Student: The target is the Pseudomonas translesion error-prone DNA polymerase V autoproteolytic subunit.

Target sequence: MNVVSAHPLTPTDQPLQVLAGSVAGGFPSPAADYYEAPISLDVLLNIRAPHVWIVQVEGDSMRDVGIYDGSRLVVDRAITPCSGHIVMAYVDNQPLVKRLARSAGGWQLESANPDYSPIAPSEYGTIEVFGVVTWCLTPHAL

Starting minibinder sequence: SEIRKYELEVGGEPIVEIKLFVDSEDQEREFLYEVLKLLLEMIKDEEIREHIKEEMRERGFEVDV

The predicted pose of the binder on its target:
Amino acid sequence: MNVVSAHPLTPTDQPLQVLAGSVAGGFPSPAADYYEAPISLDVLLNIRAPHVWIVQVEGDSMRDVGIYDGSRLVVDRAITPCSGHIVMAYVDNQPLVKRLARSAGGWQLESANPDYSPIAPSEYGTIEVFGVVTWCLTPHAL
Amino acid sequence: SEIRKYELEVGGEPIVEIKLFVDSEDQEREFLYEVLKLLLEMIKDEEIREHIKEEMRERGFEVDV
């Protein structure tokens, strides 16, 4: 699953309103007319914490966990990544969304789609786990 | 982690699907609260907003927006 864009939720006003507008070409429905991003101090403090990021993805390698092309993910950089977590990681400097699995040589990167093979530790030079995916929003195409 | 699925509907019309990726029931409740608060920030339609607030009240969440 390739990452298209990533933005901290803490930056001022770009975030979900802009992303919903940018993806509105992908969900032209009555639901699209409902999305605007009002600002609340309490929400800003809890959701825009410096370790929380919103990430737009593309592709289908994670479809079996309900992450689809155009889904919006929230990534939390304060959670320690463990085996079984879905993460955003830079693998040979490429940002990907994959499931972590412990393997003899380090992290194995697993897809949630049988059409995609796992990436073994021997198949990449570098990995940096950016953060753990905590939840996903998928607007309905009404 | 485990997957928890929620569907937000208004008047029988589905609006958004929510997937939580959680390690515990405590984490599930925490993430659901965060999602519902964010949706309440994003959505201006008063009917949809009231449905979100009602869902939050039924779950014992604070509703101050």
């Amino acid at each position: 699953m390739n990452v298209v864009s990533a933005h901290p939720l803490t930056p001022t006003d770009q975030p979900l309103q802009v992303l919903a507008g940018s993806v509105a070409g992908g969900f032209p429905s009555p639901a699209a007319d409902y999305y605007e991003a009002p600002i609340s101090l309490d929400v800003l403090l809890n959701i825009r914490a410096p370790h929380v990021w919103i990430v737009q993805v593309e592709g289908d390698s994670m479809r079996d966990v309900g992450i689809y092309d155009g889904s919006r993910l929230v990534v939390d950089r304060a959670i320690t990544p463990c085996s079984g977590h879905i993460v955003m990681a830079y693998v040979d400097n490429q940002p990907l969304v994959k499931r972590l699995a412990r393997s003899a040589g380090g992290w194995q990167l697993e897809s949630a789609n049988p059409d995609y093979s796992p990436i073994a530790p021997s198949e990449y030079g570098t990995i940096e786990v950016f953060g753990v995916v905590t939840w996903c929003l998928t607007p309905h195409a009404l | 982690s485990e997957i928890r699925k929620y569907e937000l509907e208004v008047g029988g019309e589905p609006i958004v699907e929510i997937k939580l990726f959680v390690d515990s029931e405590d984490q599930e409740r925490e993430f659901l609260y965060e999602v519902l608060k964010l949706l309440l920030e994003m959505i201006k339609d008063e009917e949809i907003r009231e449905h979100i607030k009602e869902e939050m009240r039924e779950r014992g969440f604070e509703v101050d927006v």

Tutor: Every structure here, and every gain, loss or tie, is a computational estimate rather than a measurement.

Student: Would the binder's E17D variant outcompete the starting design for the target?

Tutor: Yes, the prediction is that it would. The binder's E17, on its second strand, makes a backbone hydrogen bond with target T138. Aspartate keeps that bond and also packs against and hydrogen-bonds to target H140. The shorter side chain probably holds its carboxylate at a better distance from the histidine. This variant becomes the template, the best design so far, on which the next step builds.

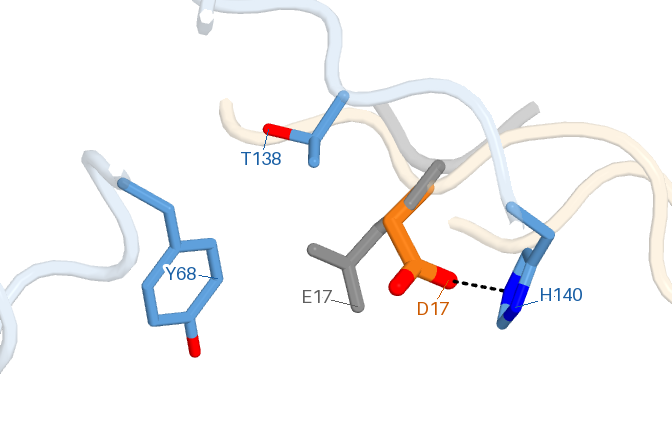
E17D beside target Y68, T138 and H140, with the old side chain gray, the new one orange and target residues blue. Only one of the repeated predictions is pictured each time, with dashes for its possible hydrogen bonds; the text counts only contacts that most of the models share.

Student: Would F21L disrupt binding to the target?

Tutor: Yes, predicted binding is severely disrupted. The binder's F21, also on the second strand, nestles among target V65, I67, I86 and V133 through C136, and pairs its backbone with target T134. With leucine, no reliable binding arrangement emerges. Leucine is hydrophobic too, but presumably cannot fill the space of the broad ring. F21 stays.

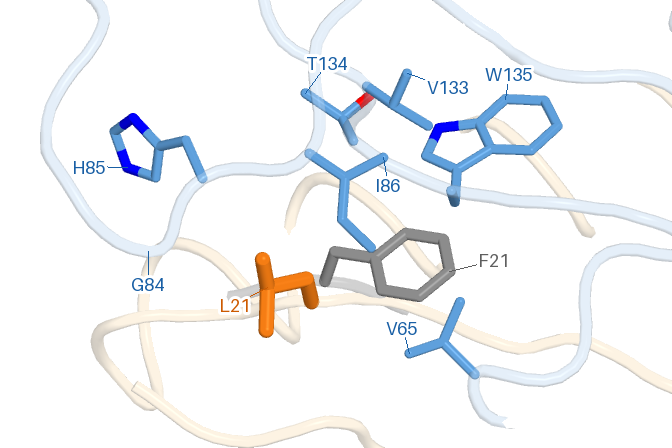
F21L overlaid on the template's pose, near target V65, I86, V133 and W135.

Student: Is L20V/K37G/E41I favourable or unfavourable for binding?

Tutor: Unfavourable, as modelled, so the template stands. The binder's strand residue L20 rests on target W135, which valine only grazes. On the first helix, K37 and E41 have just faint contacts; glycine has no steady one, and isoleucine brushes target L45. The binder shifts, bringing its V16 onto target T138 and its L39 onto target L137, but taking its F31 off target W135. Poorer coverage of that tryptophan may be the cost.

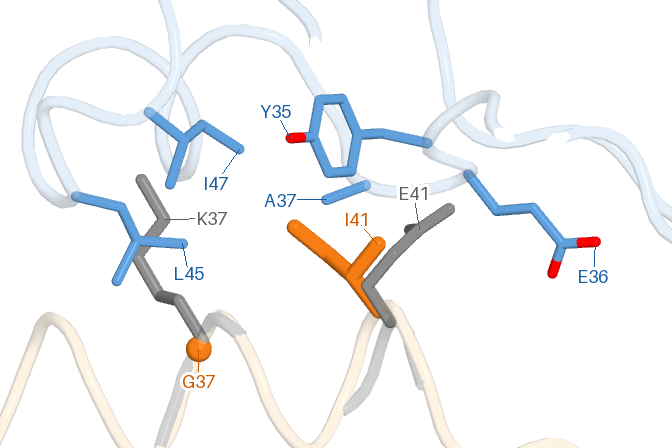
E41I and K37G, with the template overlaid on the variant's pose, near target Y35, L45 and I47.

Student: If the S1T/F21L/D23V variant were made, would it lose grip on the target?

Tutor: Yes, its grip is expected to loosen greatly, and it has no dependable placement. In the template, the binder's S1 skims target G84 and H85, and its loop residue D23 hydrogen-bonds to that histidine, which a valine side chain cannot do. F21L alone is already very damaging, so this step says little about the other mutations. None is kept.

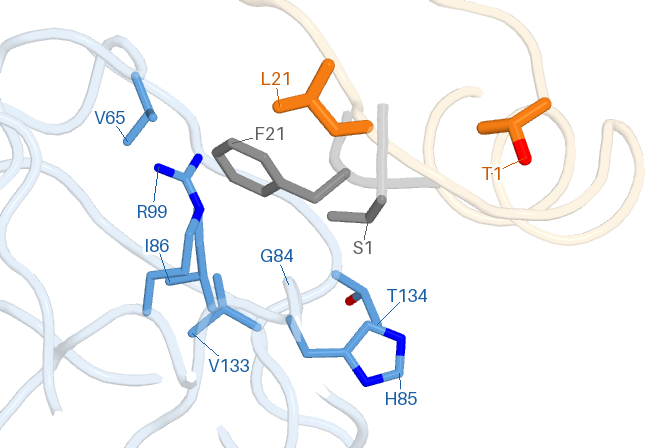
F21L and S1T overlaid on the template's pose, near target G84, H85, I86 and V133.

Student: Were the binder to carry V35A/K37G, how would it fare relative to the template?

Tutor: Likely better, by prediction. Both mutations trim the first helix. Alanine still sits against target W135, while position 37 trades faint contacts with target L45 and N46 for faint ones with I39, V43 and I47. The binder resettles, and its Y33, L38 and L39 gain packing against target V43, I47 and L137, respectively. Less bulk may let the helix fit this hydrophobic surface better, though neither mutation is isolated. Both join the template.

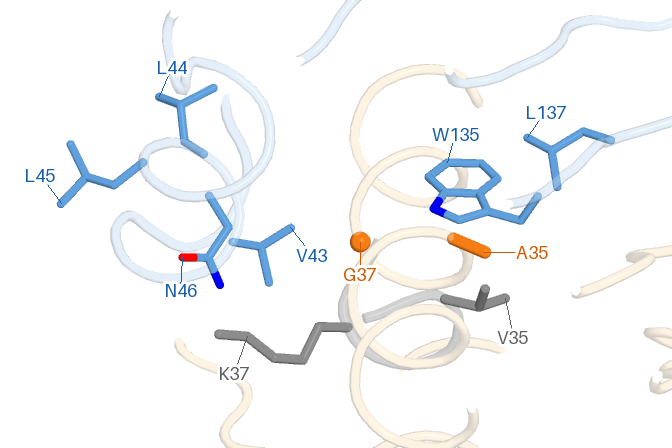
K37G and V35A near target V43, L45, N46 and W135.

Student: Would the F31N/E41M variant outcompete the template?

Tutor: No, it is predicted to lose by a wide margin. On the first helix, the binder's F31 covers target T134 and W135, whereas asparagine reaches only W135. Methionine loses the glancing contacts of E41, and the binder moves, parting its Y33 from target V43. Replacing a ring with a small polar group is a plausible cause, but methionine may contribute. Both are dropped.

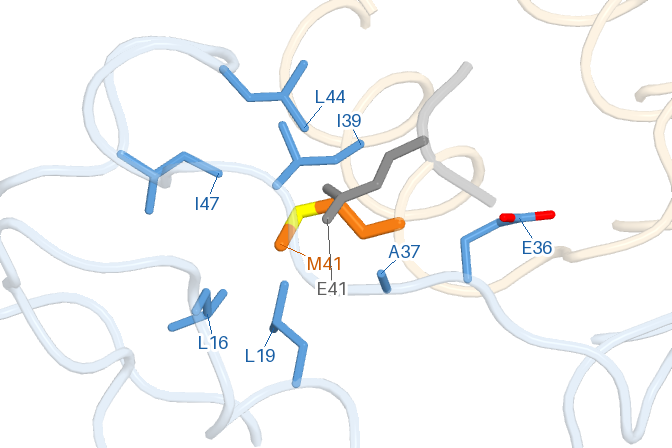
E41M near target E36, I39, L44 and I47.

Student: Would D17S/M42F disrupt binding?

Tutor: Yes, modelled binding suffers badly, with no trustworthy complex, so neither is kept. Serine removes the binder carboxylate that engages target H140. The binder's M42, on the first helix, has no stable target contact to lose, although a rigid ring there could be hard to accommodate. This step cannot separate those possibilities.

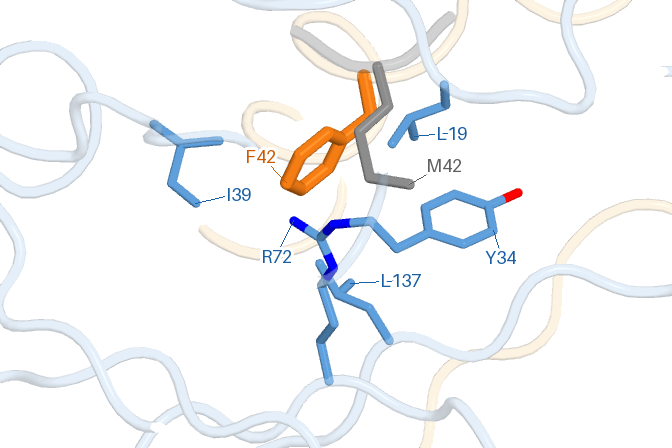
M42F near target L19, Y34, I39 and L137.

Student: Is A35R favourable or unfavourable for binding?

Tutor: Strongly unfavourable, by prediction. The binder's A35 lies against target W135, and with arginine there is no convincing docked structure. A long, charged side chain probably finds neither room nor enough water in that snug spot. Alanine stays.

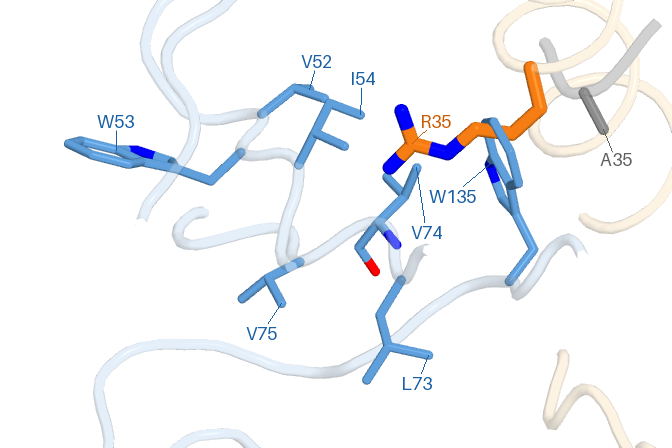
A35R overlaid on the template's pose, near target I54, V74 and W135.

Student: If the K19F variant were made, would it lose grip?

Tutor: No, its computed grip stays about the same. The binder's strand residue K19 touches target G66 and C136 and shares a backbone hydrogen bond with C136. Phenylalanine preserves all this and reaches target T138 too, without evident benefit. Perhaps the backbone matters most here. The template retains lysine.

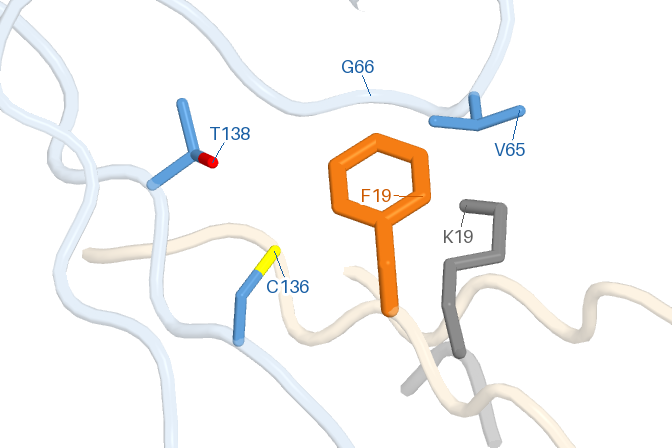
K19F beside target G66, C136 and T138.

Student: Were the binder to carry V16G/F31Y/Y33R, how would it fare?

Tutor: Far worse than the template, the predictions say, so the set is discarded. The binder's strand residue V16 lies across target L137, T138 and P139, while glycine makes only fleeting contacts. Tyrosine holds target T134 but not W135, and arginine lets go of target V43. As the binder moves, its E7 and E34 lose hydrogen bonds to target H140 and W135, and its I18 leaves target L137. Glycine may both remove packing and loosen the strand, though it is not tested alone.

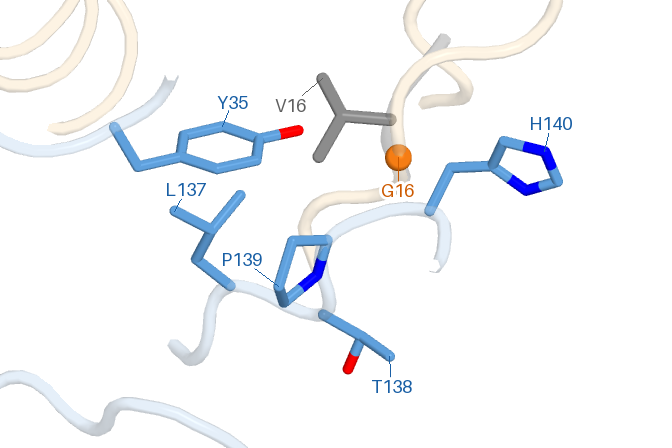
V16G beside target L137, T138, P139 and H140.

Student: Would the L39I variant outcompete the template?

Tutor: No, it is expected to lose heavily. Either side chain at this first-helix position meets target L137, but with isoleucine the binder shifts and its L38 comes off target I47. Branching nearer the backbone may alter how the helix sits, yet the contacts hardly explain so large a drop. Leucine remains.

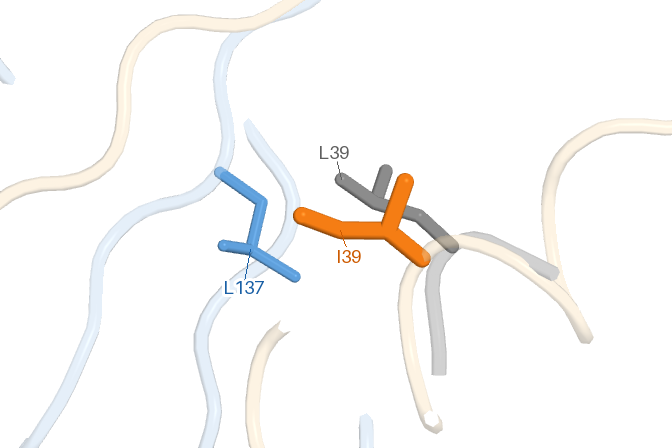
L39I beside target L137, with the template overlaid on the variant's pose.

Student: Would F31Y alone disrupt binding?

Tutor: No, predicted binding looks undisturbed. Tyrosine covers target T134 and W135 just as phenylalanine does, suggesting that the ring does the work and the hydroxyl is tolerated. F31Y by itself therefore does not account for the V16G/F31Y/Y33R result. The template is unchanged.

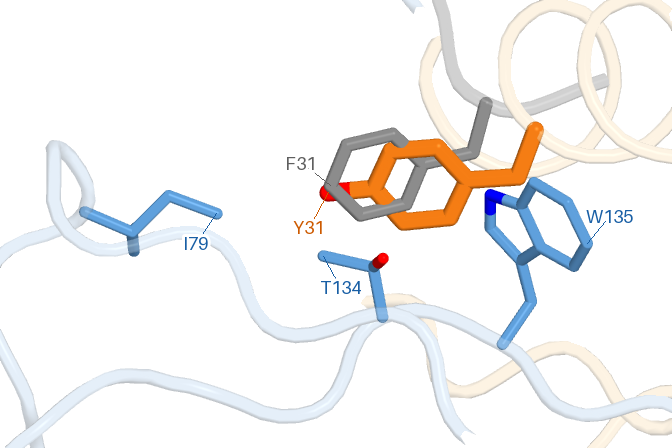
F31Y beside target I79, T134 and W135.

Student: Is F31Y/Y33R/L38Y favourable or unfavourable for binding?

Tutor: Favourable, as computed, and all three enter the template. On the first helix, the binder's L38 touches target I47 and W135. In the adjusted pose, Y38 spans target L16, I54, R72, W135 and L137; a large ring with a polar tip plausibly suits a hydrophobic patch bordered by arginine. The binder's Y31 keeps the old contacts, while its R33 gives up target V43 and just brushes L45. Since F31Y alone is neutral, L38Y is the likeliest contributor, but it is not separated from Y33R.

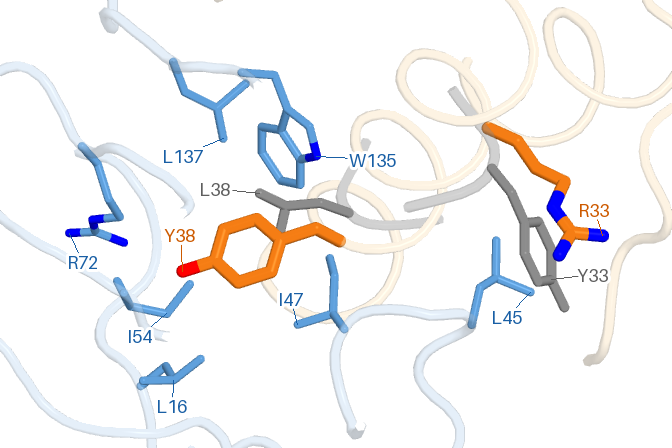
L38Y and Y33R near target L16, L45, I54, R72, W135 and L137.

Student: If the P14D/D17Y variant were made, would it lose grip?

Tutor: Yes, its predicted grip loosens sharply, leaving no credible bound position. Both strand residues engage target H140 in the template, the binder's P14 by packing and its D17 by a hydrogen bond. Disturbing both may undo this end of the interface, though either mutation could be responsible. Neither is adopted.

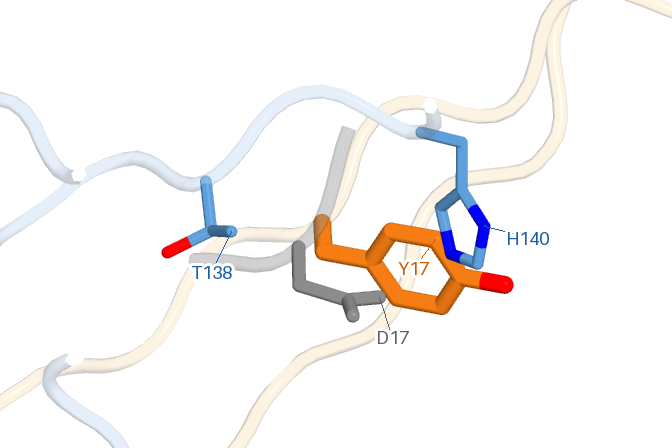
D17Y overlaid on the template's pose, beside target T138 and H140.

Student: Were the binder to carry P14V/E41S/D64N, how would it fare?

Tutor: Likely on par with the template, as modelled. Valine takes over proline's packing against target H140. Serine meets target L41, where glutamate only grazes target I39, and the binder's loop position 64 has no lasting contact either way. The binder repositions, and its E30 gains a salt bridge with target R48 while its V16 loses packing against target T138. These changes may cancel, and the template stands.

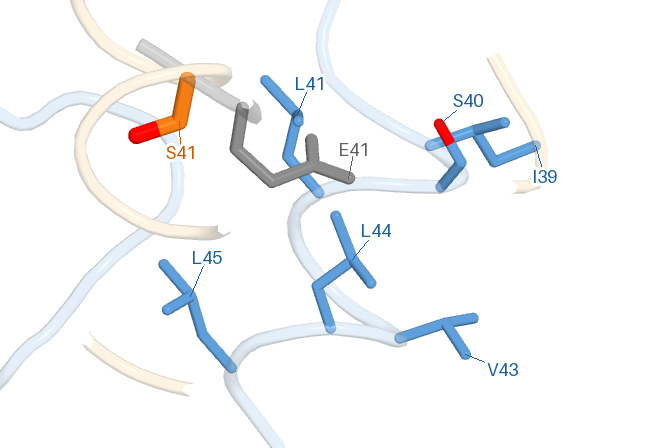
E41S near target I39, S40, L41 and V43.

Student: Would the L20P/F21Y variant outcompete the template?

Tutor: No, it is predicted to fall far behind, with no well-defined complex. The binder's L20 rests on target W135, and proline, lacking a backbone NH, tends to distort strands. Tyrosine adds a hydroxyl to the largely hydrophobic pocket around the binder's F21. Either could do harm, and both are rejected.

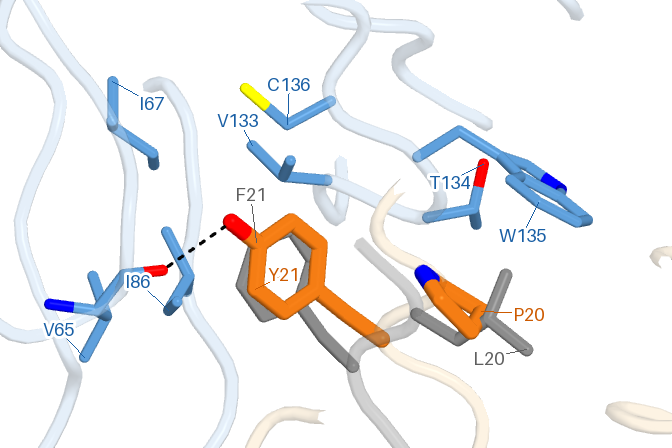
F21Y and L20P near target V65, I67, I86 and W135.

Student: Would K19T disrupt binding?

Tutor: No, computed binding looks much the same. The pose moves and threonine loses lysine's contact with target G66, but the backbone bond to target C136 survives. As with K19F, the side chain seems to matter little. The template keeps K19.

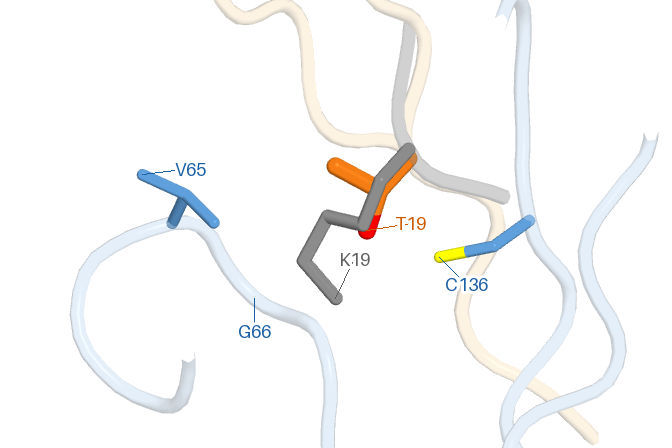
K19T beside target V65, G66 and C136.

Student: Which design is best overall?

Tutor: The one carrying E17D/F31Y/Y33R/V35A/K37G/L38Y. It is predicted to bind far better than the start, with a confidently modelled interface.

Final sequence: SEIRKYELEVGGEPIVDIKLFVDSEDQEREYLREALGYLLEMIKDEEIREHIKEEMRERGFEVDV

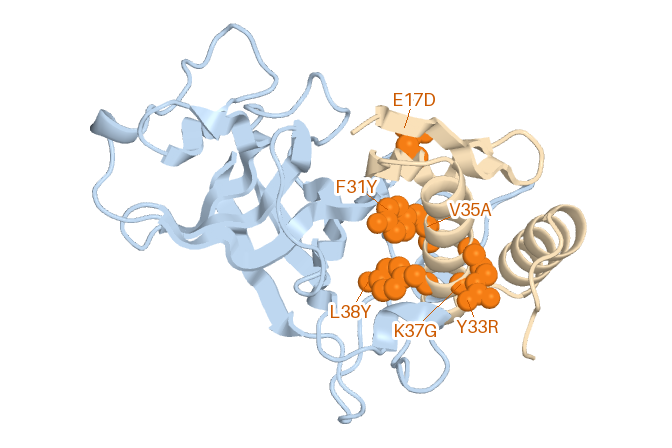
The final complex, with the target pale blue, the binder pale orange and side chains that differ from the start as orange spheres.

Student: What does this target want from a binder?

Tutor: The predictions favour a strand whose positions 15, 17, 19 and 21 pair through the backbone with target H140, T138, C136 and T134. Along it, they favour phenylalanine at 21 for the hydrophobic pocket, aspartate at 17 for target H140, and probably hydrophobic side chains at 16 and 20. Position 19 accepts lysine, phenylalanine or threonine.

They also favour a helix covering target W135 and L137, with an aromatic ring at binder position 31, a small residue at 35, tyrosine at 38 and leucine at 39. The gains with A35 and Y38 come only in combinations, alongside G37 and Y31/R33, respectively.

The clearest things to avoid in the binder are leucine at 21, arginine at 35 and isoleucine at 39. Combined mutations also argue, less directly, against glycine at 16, proline at 20, asparagine at 31 and giving up D17.